# Antibody swaps against a Campylobacter DUF7768 domain-containing protein

Target sequence: MKRTMRLVYVASPYASISVAKDENQRRQYAKKIAIRECQKVIGAGYEPISPVLAFCDVFDESDRERVMNACFELLSSCSYILCKKRL

Starting antibody Fv: VH: EVQLVQSGAEVKKPGESLKISCKGSGYSSTYPFVGWVRQMPGKGLEWMGVIFPGNSITRYSPSFQGQVTISADKSISTAYLQWSSLKASDTAMYYCARGGYMDGYGGIYLEMDVWGKGTTVTVSS VL: QSVLTQPPSASGTPGQRVTISCSGSSSDSDYYRVYWYQQLPGTAPKLFIYRNNKRPSGVPDRFSGSKSGTSASLAISGLRSEDEADYYCAASEGDVLSFVFGTGTKVTVL

Structure prediction before any mutation:
């Protein structure tokens, strides 16, 4: 049996990170979490893709609709989603 | 403007199969998730599960896991709720609803903001 | 997962303020968003409050939502006869792809 795609969308927190004092710190915490979650996907033998790592330094957060569209288009291209189970 | 059109009322006998539908008009990637909600006569709302039609990833409420099948055909903007063998206790109103919100680049929330009018399912001997 | 408990009923006379509580058991309140739905008899639920305290366009400003810790509240000020309905809180936990409704509150206008 062949898999046509092994991409896993890594859903991890960003805006809900309450310990962050400003946006720069929030971004760094969010990236650290996203890297850790991507490493779980790698350990399971799959290929991770994180919207945090891909987009948080690229998009203007003020255009919420565009950011959401990009993230959900990315999800459409993945075969799996890693959701919070132990986060 | 997104509208959800649900299939018509159903009267069935125990043991019969059933597939009801929820067709979206004006669907875009802004509304990526479709959820199903049960309301038994005189009772409250119960979330049954959700599907992302873009790739058919599904999640079920624990109470409904193994009881129903949620599916979608994105080419016709339609989601489905399906039983292989109906029980009298499946008599209820079934709503579909759409939504989905992401706060930042992470927190996906199921935000059920557009609702269909419901499909009445009656299962009796 | 959280259980969302609401009082089974609440009542008031026209012009009064009615408050409906919604209680959960989750300790991680930053990852939850609370929603409120109005359901008029024989109709589908309608979103009245989203993301804890926001109102969709077309919902009167006499409806307000708040959230503190694991508790949330819907307030209806200036109660009117057309507010007689069932009200449900609901919650979504971020990135869990789950949703849960509260037990529901019947609001009666005396």
């Amino acid at each position: 049996m062949k898999r046509t795609m092994r991409l896993v969308y890594v859903a991890s927190p960003y805006a809900s990170i309450s310990v962050a004092k400003d946006e720069n710190q929030r971004r760094q915490y969010a990236k650290k979490i996203a890297i850790r979650e991507c490493q779980k996907v790698i350990g399971a033998g799959y290929e991770p893709i994180s919207p945090v790592l891909a987009f948080c330094d690229v998009f203007d957060e003020s255009d919420r609709e565009r950011v959401m569209n990009a993230c959900f288009e990315l999800l459409s291209s993945c075969s799996y989603i890693l959701c919070k189970k132990r986060l | 403007e997104v509208q959800l059109v649900q299939s018509g009322a159903e009267v069935k006998k125990p043991g019969e199969s059933l597939k009801i539908s929820c067709k979206g008009s004006g669907y875009s990637s802004t509304y990526p998730f479709v959820g199903w909600v049960r309301q038994m006569p005189g009772k409250g709302l119960e979330w049954m599960g959700v599907i992302f039609p873009g790739n058919s990833i599904t999640r079920y409420s624990p109470s409904f896991q193994g009881q129903v099948t949620i599916s979608a055909d994105k080419s016709i903007s339609t989601a489905y709720l399906q039983w292989s063998s109906l029980k009298a206790s499946d008599t209820a109103m079934y709503y579909c609803a759409r939504g989905g919100y992401m706060d930042g680049y992470g927190g996906i929330y199921l935000e059920m903001d557009v609702w269909g009018k419901g499909t009445t399912v009656t299962v009796s001997s | 997962q959280s259980v969302l408990t609401q009082p089974p009923s609440a009542s008031g006379t026209p012009g009064q303020r009615v408050t409906i509580s919604c209680s959960g058991s989750s300790s991680d309140s930053d990852y939850y968003r609370v929603y409120w739905y109005q359901q008029l008899p024989g109709t589908a639920p309608k979103l009245f409050i989203y993301r804890n305290n926001k109102r969709p366009s077309g919902v009167p400003d006499r409806f307000s939502g708040s959230k503190s810790g694991t508790s949330a509240s819907l307030a209806i000020s200036g109660l009117r006869s057309e507010d007689e309905a069932d009200y449900y809180c609901a919650a979504s936990e971020g990135d869990v792809l789950s949703f849960v409704f509260g037990t529901g509150t019947k609001v009666t206008v005396l």

Every structure and binding outcome here is predicted by computation rather than measured.

## The CDR3 loops

The first mutant combines H:p.Tyr105Met and H:p.Tyr109Arg (H: and L: mark the heavy and light chains, each numbered sequentially; unprefixed residues are the target's). According to the prediction, it binds worse than the starting design, which remains our template. H:Tyr105 sits among Tyr14, Val52, Phe55, Cys56, Phe59, Glu61 and Val67. Methionine loses Phe59 and Glu61, perhaps filling this largely hydrophobic pocket less well than a ring. H:109 only grazes the target either way.

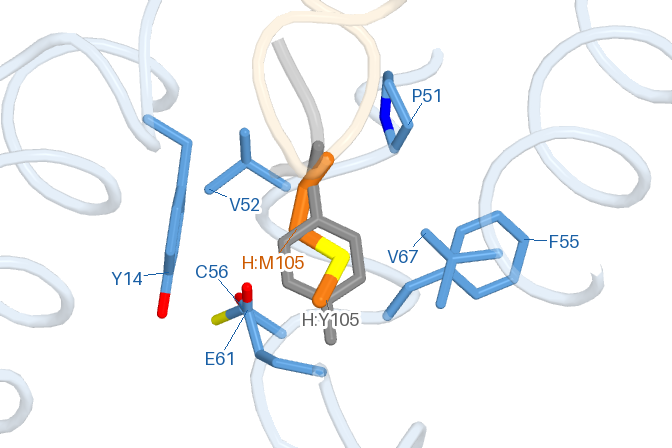
H:p.Tyr105Met near Tyr14, Val52 and Phe55, with the old side chain gray, the new one orange and target residues blue. The close-ups each come from a single predicted structure, whose polar contacts are dashed; the text goes by what most predictions agree on, which may be fewer bonds.

L:p.Gly94Ile vs. the template: predicted stronger. Glycine merely brushes Lys84, whereas isoleucine rests against Pro13, a plausible hydrophobic gain. H:Asp103 also picks up hydrogen bonds to the backbone of Tyr14. This mutant becomes the template.

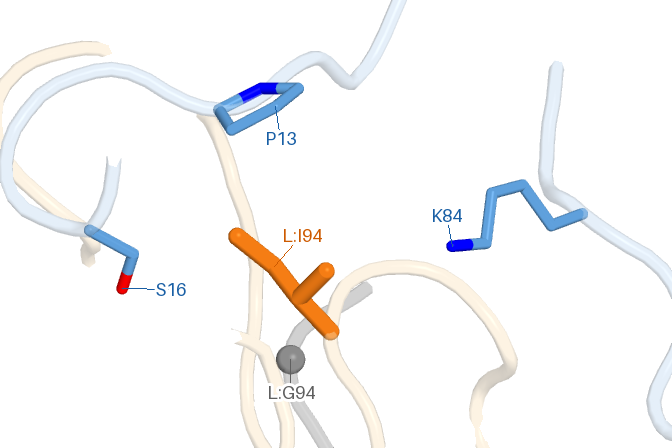
L:p.Gly94Ile near Pro13, Ser16 and Lys84.

If I had to sum up the prediction for H:p.Tyr105Phe with L:p.Ser98Asp in a word, it'd be better. H:Phe105 keeps the ring in the pocket, trading a hydrogen bond to Phe59's backbone for packing against that residue. L:Asp98 forms a salt bridge with Arg86, where serine had no lasting contact. Either swap could be responsible, and both are carried forward.

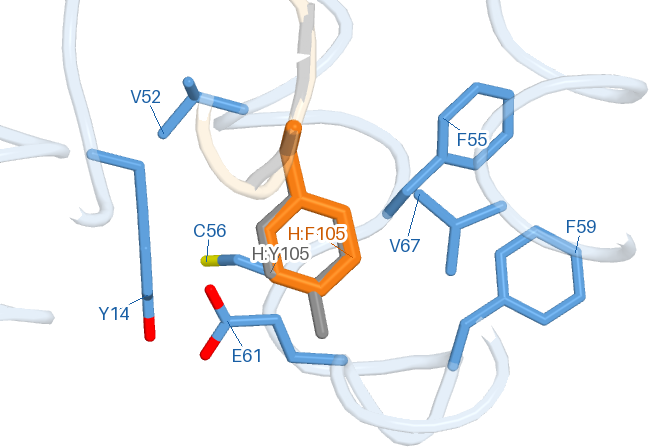
H:p.Tyr105Phe among Tyr14, Phe55 and Phe59.

## Around the Cys71–Ser76 helix

So, H:p.Phe52Leu with L:p.Tyr31Lys versus the template: the mutant is predicted to bind far more weakly. H:Phe52 covers Phe72, Leu75 and Ser76 on a target helix, but leucine reaches only Leu75. L:Lys31 gives up tyrosine's packing on Pro13 and Ser16 and brings a positive charge near Lys84. Both lost packing and repulsion may contribute.

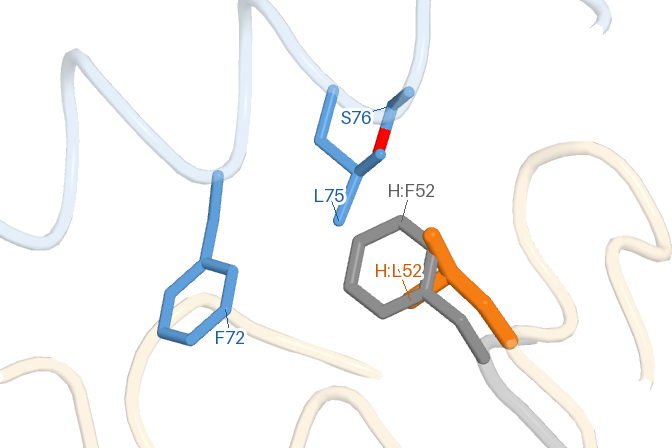
H:p.Phe52Leu beside Phe72, Leu75 and Ser76.

Should H:p.Gly106Ile and L:p.Leu97Val be made, recognition of the target is expected to deteriorate sharply. In the template, H:Gly106 lies close to Tyr9, Ala11, Ser12, Pro51 and Cys71, possibly leaving no room for a side chain, while L:Leu97 leans on Ile81 and Cys83. The mutant cannot be placed reliably on the target, so its contacts are unknown.

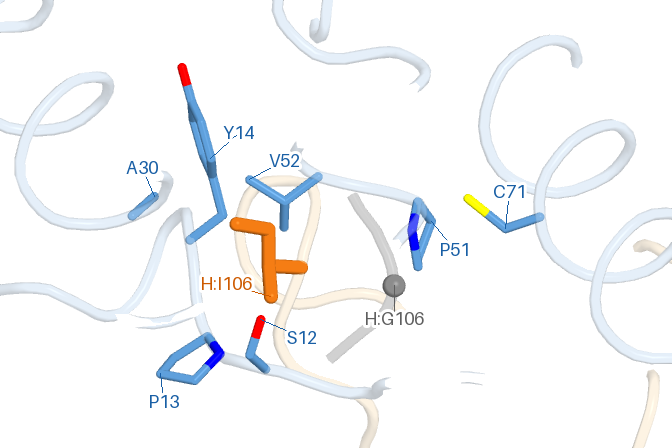
H:p.Gly106Ile, laid onto the template's pose, near Ser12, Pro51 and Cys71.

## CDR-H2 and CDR-L3

According to the prediction, the mutant with H:p.Thr58Ser and L:p.Phe99Leu binds better than the template. Neither position touches the target consistently, before or after, and L:Asp98 even loses some packing on Arg86. The contacts do not explain the gain. Both swaps join the template.

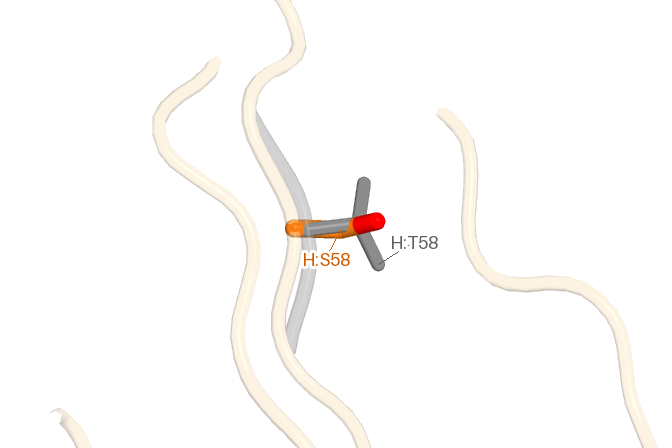
H:p.Thr58Ser, with no target residue close enough to be drawn.

## Around Pro13 and Ser16

L:p.Ile94Trp vs. the template: predicted much weaker. Tryptophan touches Ala11 and Ser12 as well as Pro13, but H:Arg59 and H:Tyr60 lose their hydrogen bonds to Lys84 and Arg86, respectively. The bulky ring may shift the binder, so extra contact at one position can cost contact elsewhere.

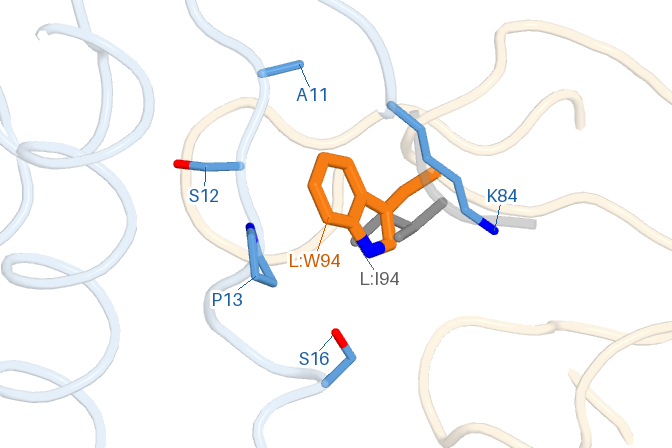
L:p.Ile94Trp against Ala11, Ser12 and Pro13.

In a word, the prediction for H:p.Tyr109Ser with L:p.Asp95Tyr is worse. H:Tyr109 hydrogen-bonds to Ser16 in the current template, and the shorter serine loses that link. L:Tyr95 makes its own bond to Ser16 and packs along Ala11 to Pro13, but forfeits aspartate's bond to the Ser12 backbone and its packing on Lys84. The new contacts apparently do not repay the losses.

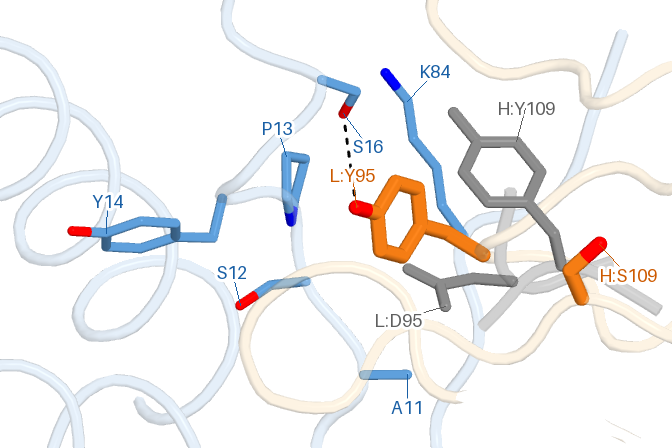
L:p.Asp95Tyr and H:p.Tyr109Ser near Ser12, Pro13, Ser16 and Lys84.

So, L:p.Ile94Met versus the template: the mutant binds more weakly in the model. Methionine still meets Pro13, although the bond from H:Tyr109 to Ser16 disappears. Compact, branched isoleucine may hold this spot more firmly than a flexible chain does.

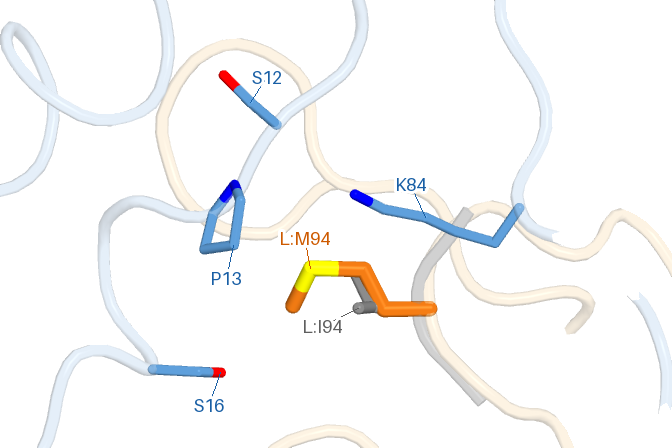
L:p.Ile94Met near Ser12, Pro13 and Ser16.

Should L:p.Tyr31Gly be made, predicted recognition falls steeply. Without the ring, the packing on Pro13 is gone and Ser16 is only grazed. H:Asp103 also loses hydrogen bonds to the backbone of Tyr14 and Ala15, suggesting that tyrosine helps hold this target loop against the heavy chain.

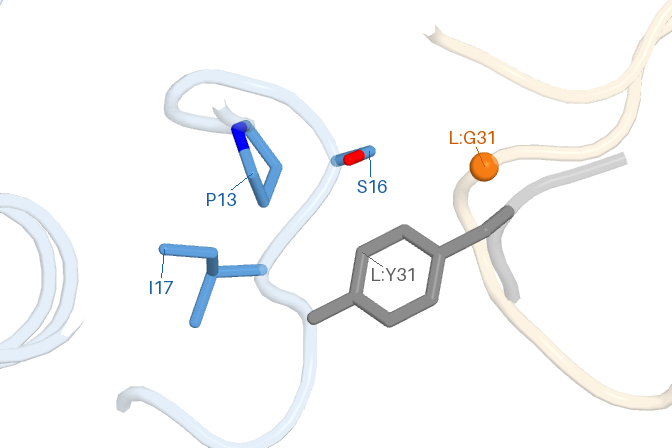
L:p.Tyr31Gly beside Pro13, Ser16 and Ile17.

## The Ser79–Arg86 stretch and the opposite loop

According to the prediction, H:p.Ile57Leu with L:p.Tyr31Ile binds far worse than the template. H:Leu57 keeps isoleucine's contacts with Ser79, Tyr80 and Ile81. L:Ile31, however, leaves Pro13 and Ser16, and heavy-chain hydrogen bonds to Ser12 and Ser16 vanish. The missing tyrosine is the likelier cause, since removing it alone is also costly.

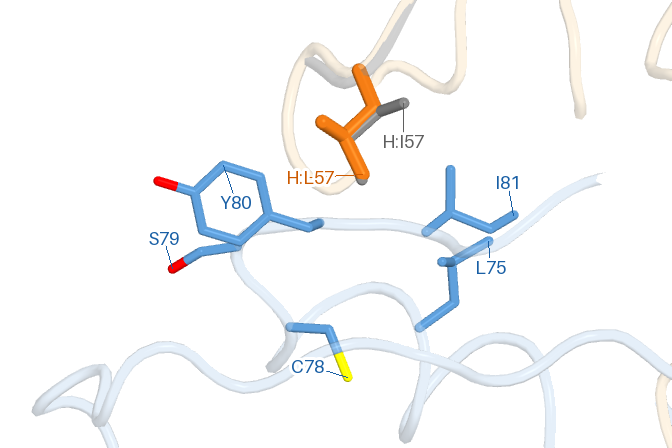
H:p.Ile57Leu beside Ser79, Tyr80 and Ile81.

H:p.Arg59Tyr vs. the template: predicted about equivalent. Arginine packs against Cys83 and Arg86 and bonds to the Lys84 backbone, at the price of a like charge near Arg86. Tyrosine removes that charge, keeps Cys83 and bonds to the Ile81 backbone instead, while H:Tyr60 and H:Pro62 let go of Arg86. Gains and losses seem to cancel, and the template keeps arginine.

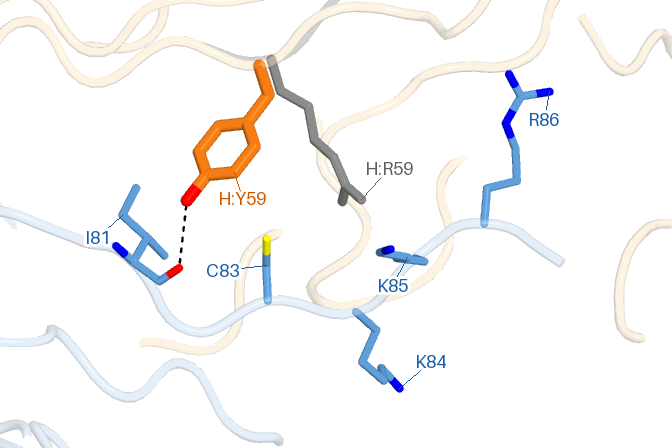
H:p.Arg59Tyr near Ile81, Cys83, Lys84 and Arg86.

If I had to sum up H:p.Ile57Leu with H:p.Gly104Phe, I'd say far worse in predicted binding. H:Leu57 again keeps the same neighbours. H:Phe104 packs against Tyr14, Ala15, Glu61 and Arg64 but lacks glycine's backbone hydrogen bond to Arg64. The loop may need glycine's flexibility, though a cost from leucine cannot be excluded.

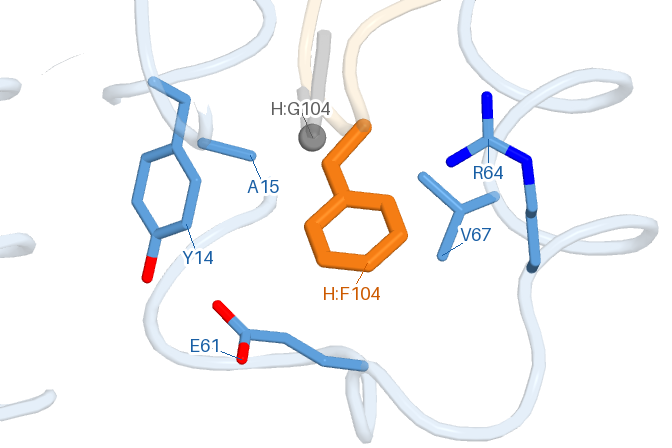
H:p.Gly104Phe among Tyr14, Ala15, Glu61 and Arg64.

## Along the Tyr14–Ser18 loop

So, L:p.Asp30Glu versus the template: they are predicted to bind about the same. Both acids touch Ser18 and hydrogen-bond to it, so the extra length seems to matter little. Aspartate stays.

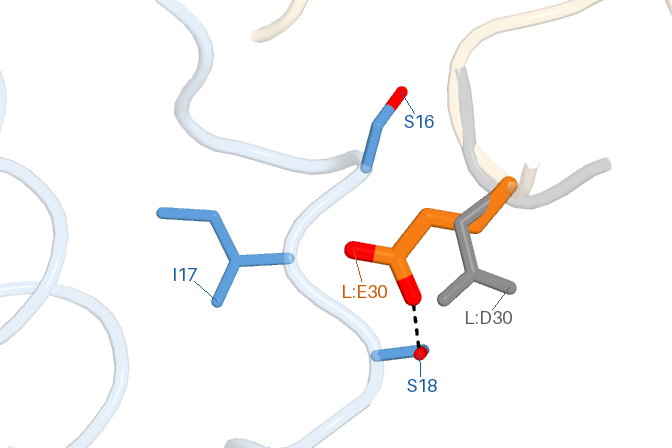
L:p.Asp30Glu near Ser16, Ile17 and Ser18.

Should H:p.Phe105Tyr and L:p.Asp98Ser be made, recognition is expected to deteriorate. These swaps restore the starting residues. H:Tyr105 regains its bond to the Phe59 backbone in place of packing, and L:Ser98 loses the salt bridge with Arg86. This supports the earlier pair without separating its members.

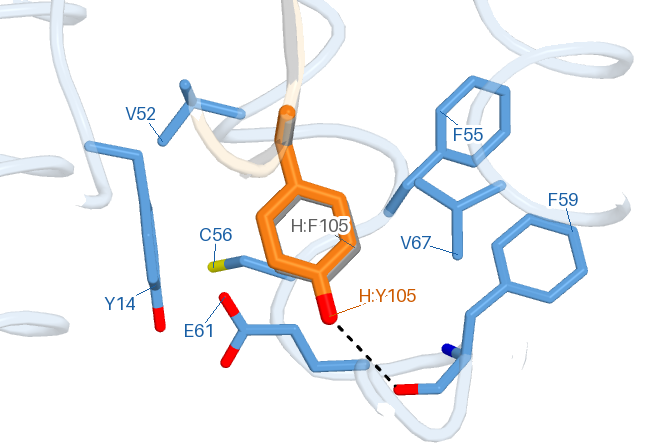
H:p.Phe105Tyr among Tyr14, Phe55 and Phe59.

According to the prediction, H:p.Ile57Val with H:p.Asp103Lys binds far worse than the template. H:Val57 loses Ser79. H:Asp103 hydrogen-bonds to the backbone from Tyr14 to Ser16 and to the Ser16 side chain, whereas lysine only rests on Ala15. A carboxylate can accept bonds from backbone amides and lysine's amine cannot, which probably explains much of the drop.

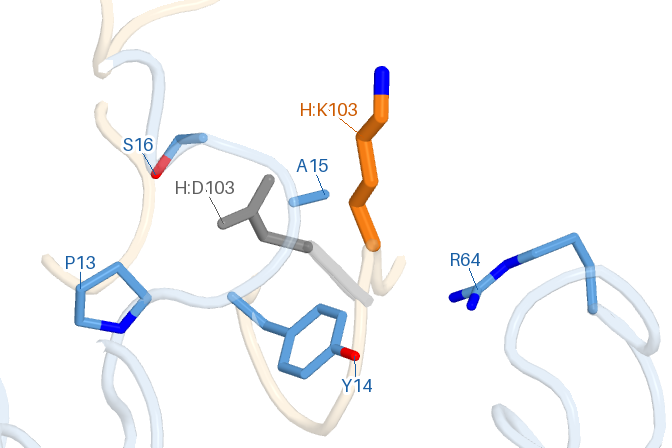
H:p.Asp103Lys beside Tyr14, Ala15 and Ser16.

## What this target wants

The best design carries L:p.Gly94Ile, H:p.Tyr105Phe, L:p.Ser98Asp, H:p.Thr58Ser and L:p.Phe99Leu. It is predicted to bind far better than the start, with a confidently modelled interface.

Final sequence: VH: EVQLVQSGAEVKKPGESLKISCKGSGYSSTYPFVGWVRQMPGKGLEWMGVIFPGNSISRYSPSFQGQVTISADKSISTAYLQWSSLKASDTAMYYCARGGYMDGFGGIYLEMDVWGKGTTVTVSS VL: QSVLTQPPSASGTPGQRVTISCSGSSSDSDYYRVYWYQQLPGTAPKLFIYRNNKRPSGVPDRFSGSKSGTSASLAISGLRSEDEADYYCAASEIDVLDLVFGTGTKVTVL

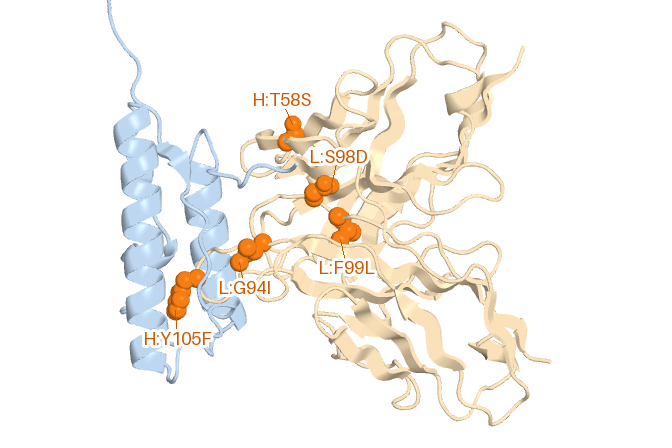
The final complex, with the target pale blue, the binder pale orange and side chains that differ from the start as orange spheres.

The predictions favor hydrophobic side chains of the right shape. Single swaps give the clearest evidence: Pro13 suits isoleucine at L:94 better than glycine, methionine or tryptophan, and L:Tyr31 is worth keeping against Pro13 and Ser16. Paired swaps point, less certainly, to phenylalanine at H:105 in the pocket lined by Tyr14, Val52 and Phe55, and at H:52 over Phe72 and Leu75. They also support leaving H:Ile57 and L:Leu97 against Ile81.

Among polar contacts, the favored designs have H:Asp103, L:Asp95 and H:Tyr109 bonding to the Ser12–Ser16 loop, and acids at L:93 and L:98 facing Lys84 and Arg86. L:30 accepts either acid, and H:59 takes arginine or tyrosine.

The predictions argue against large side chains at H:104 and H:106, lysine at L:31 or H:103, and bulk that adds local contact while breaking the hydrogen bonds around it.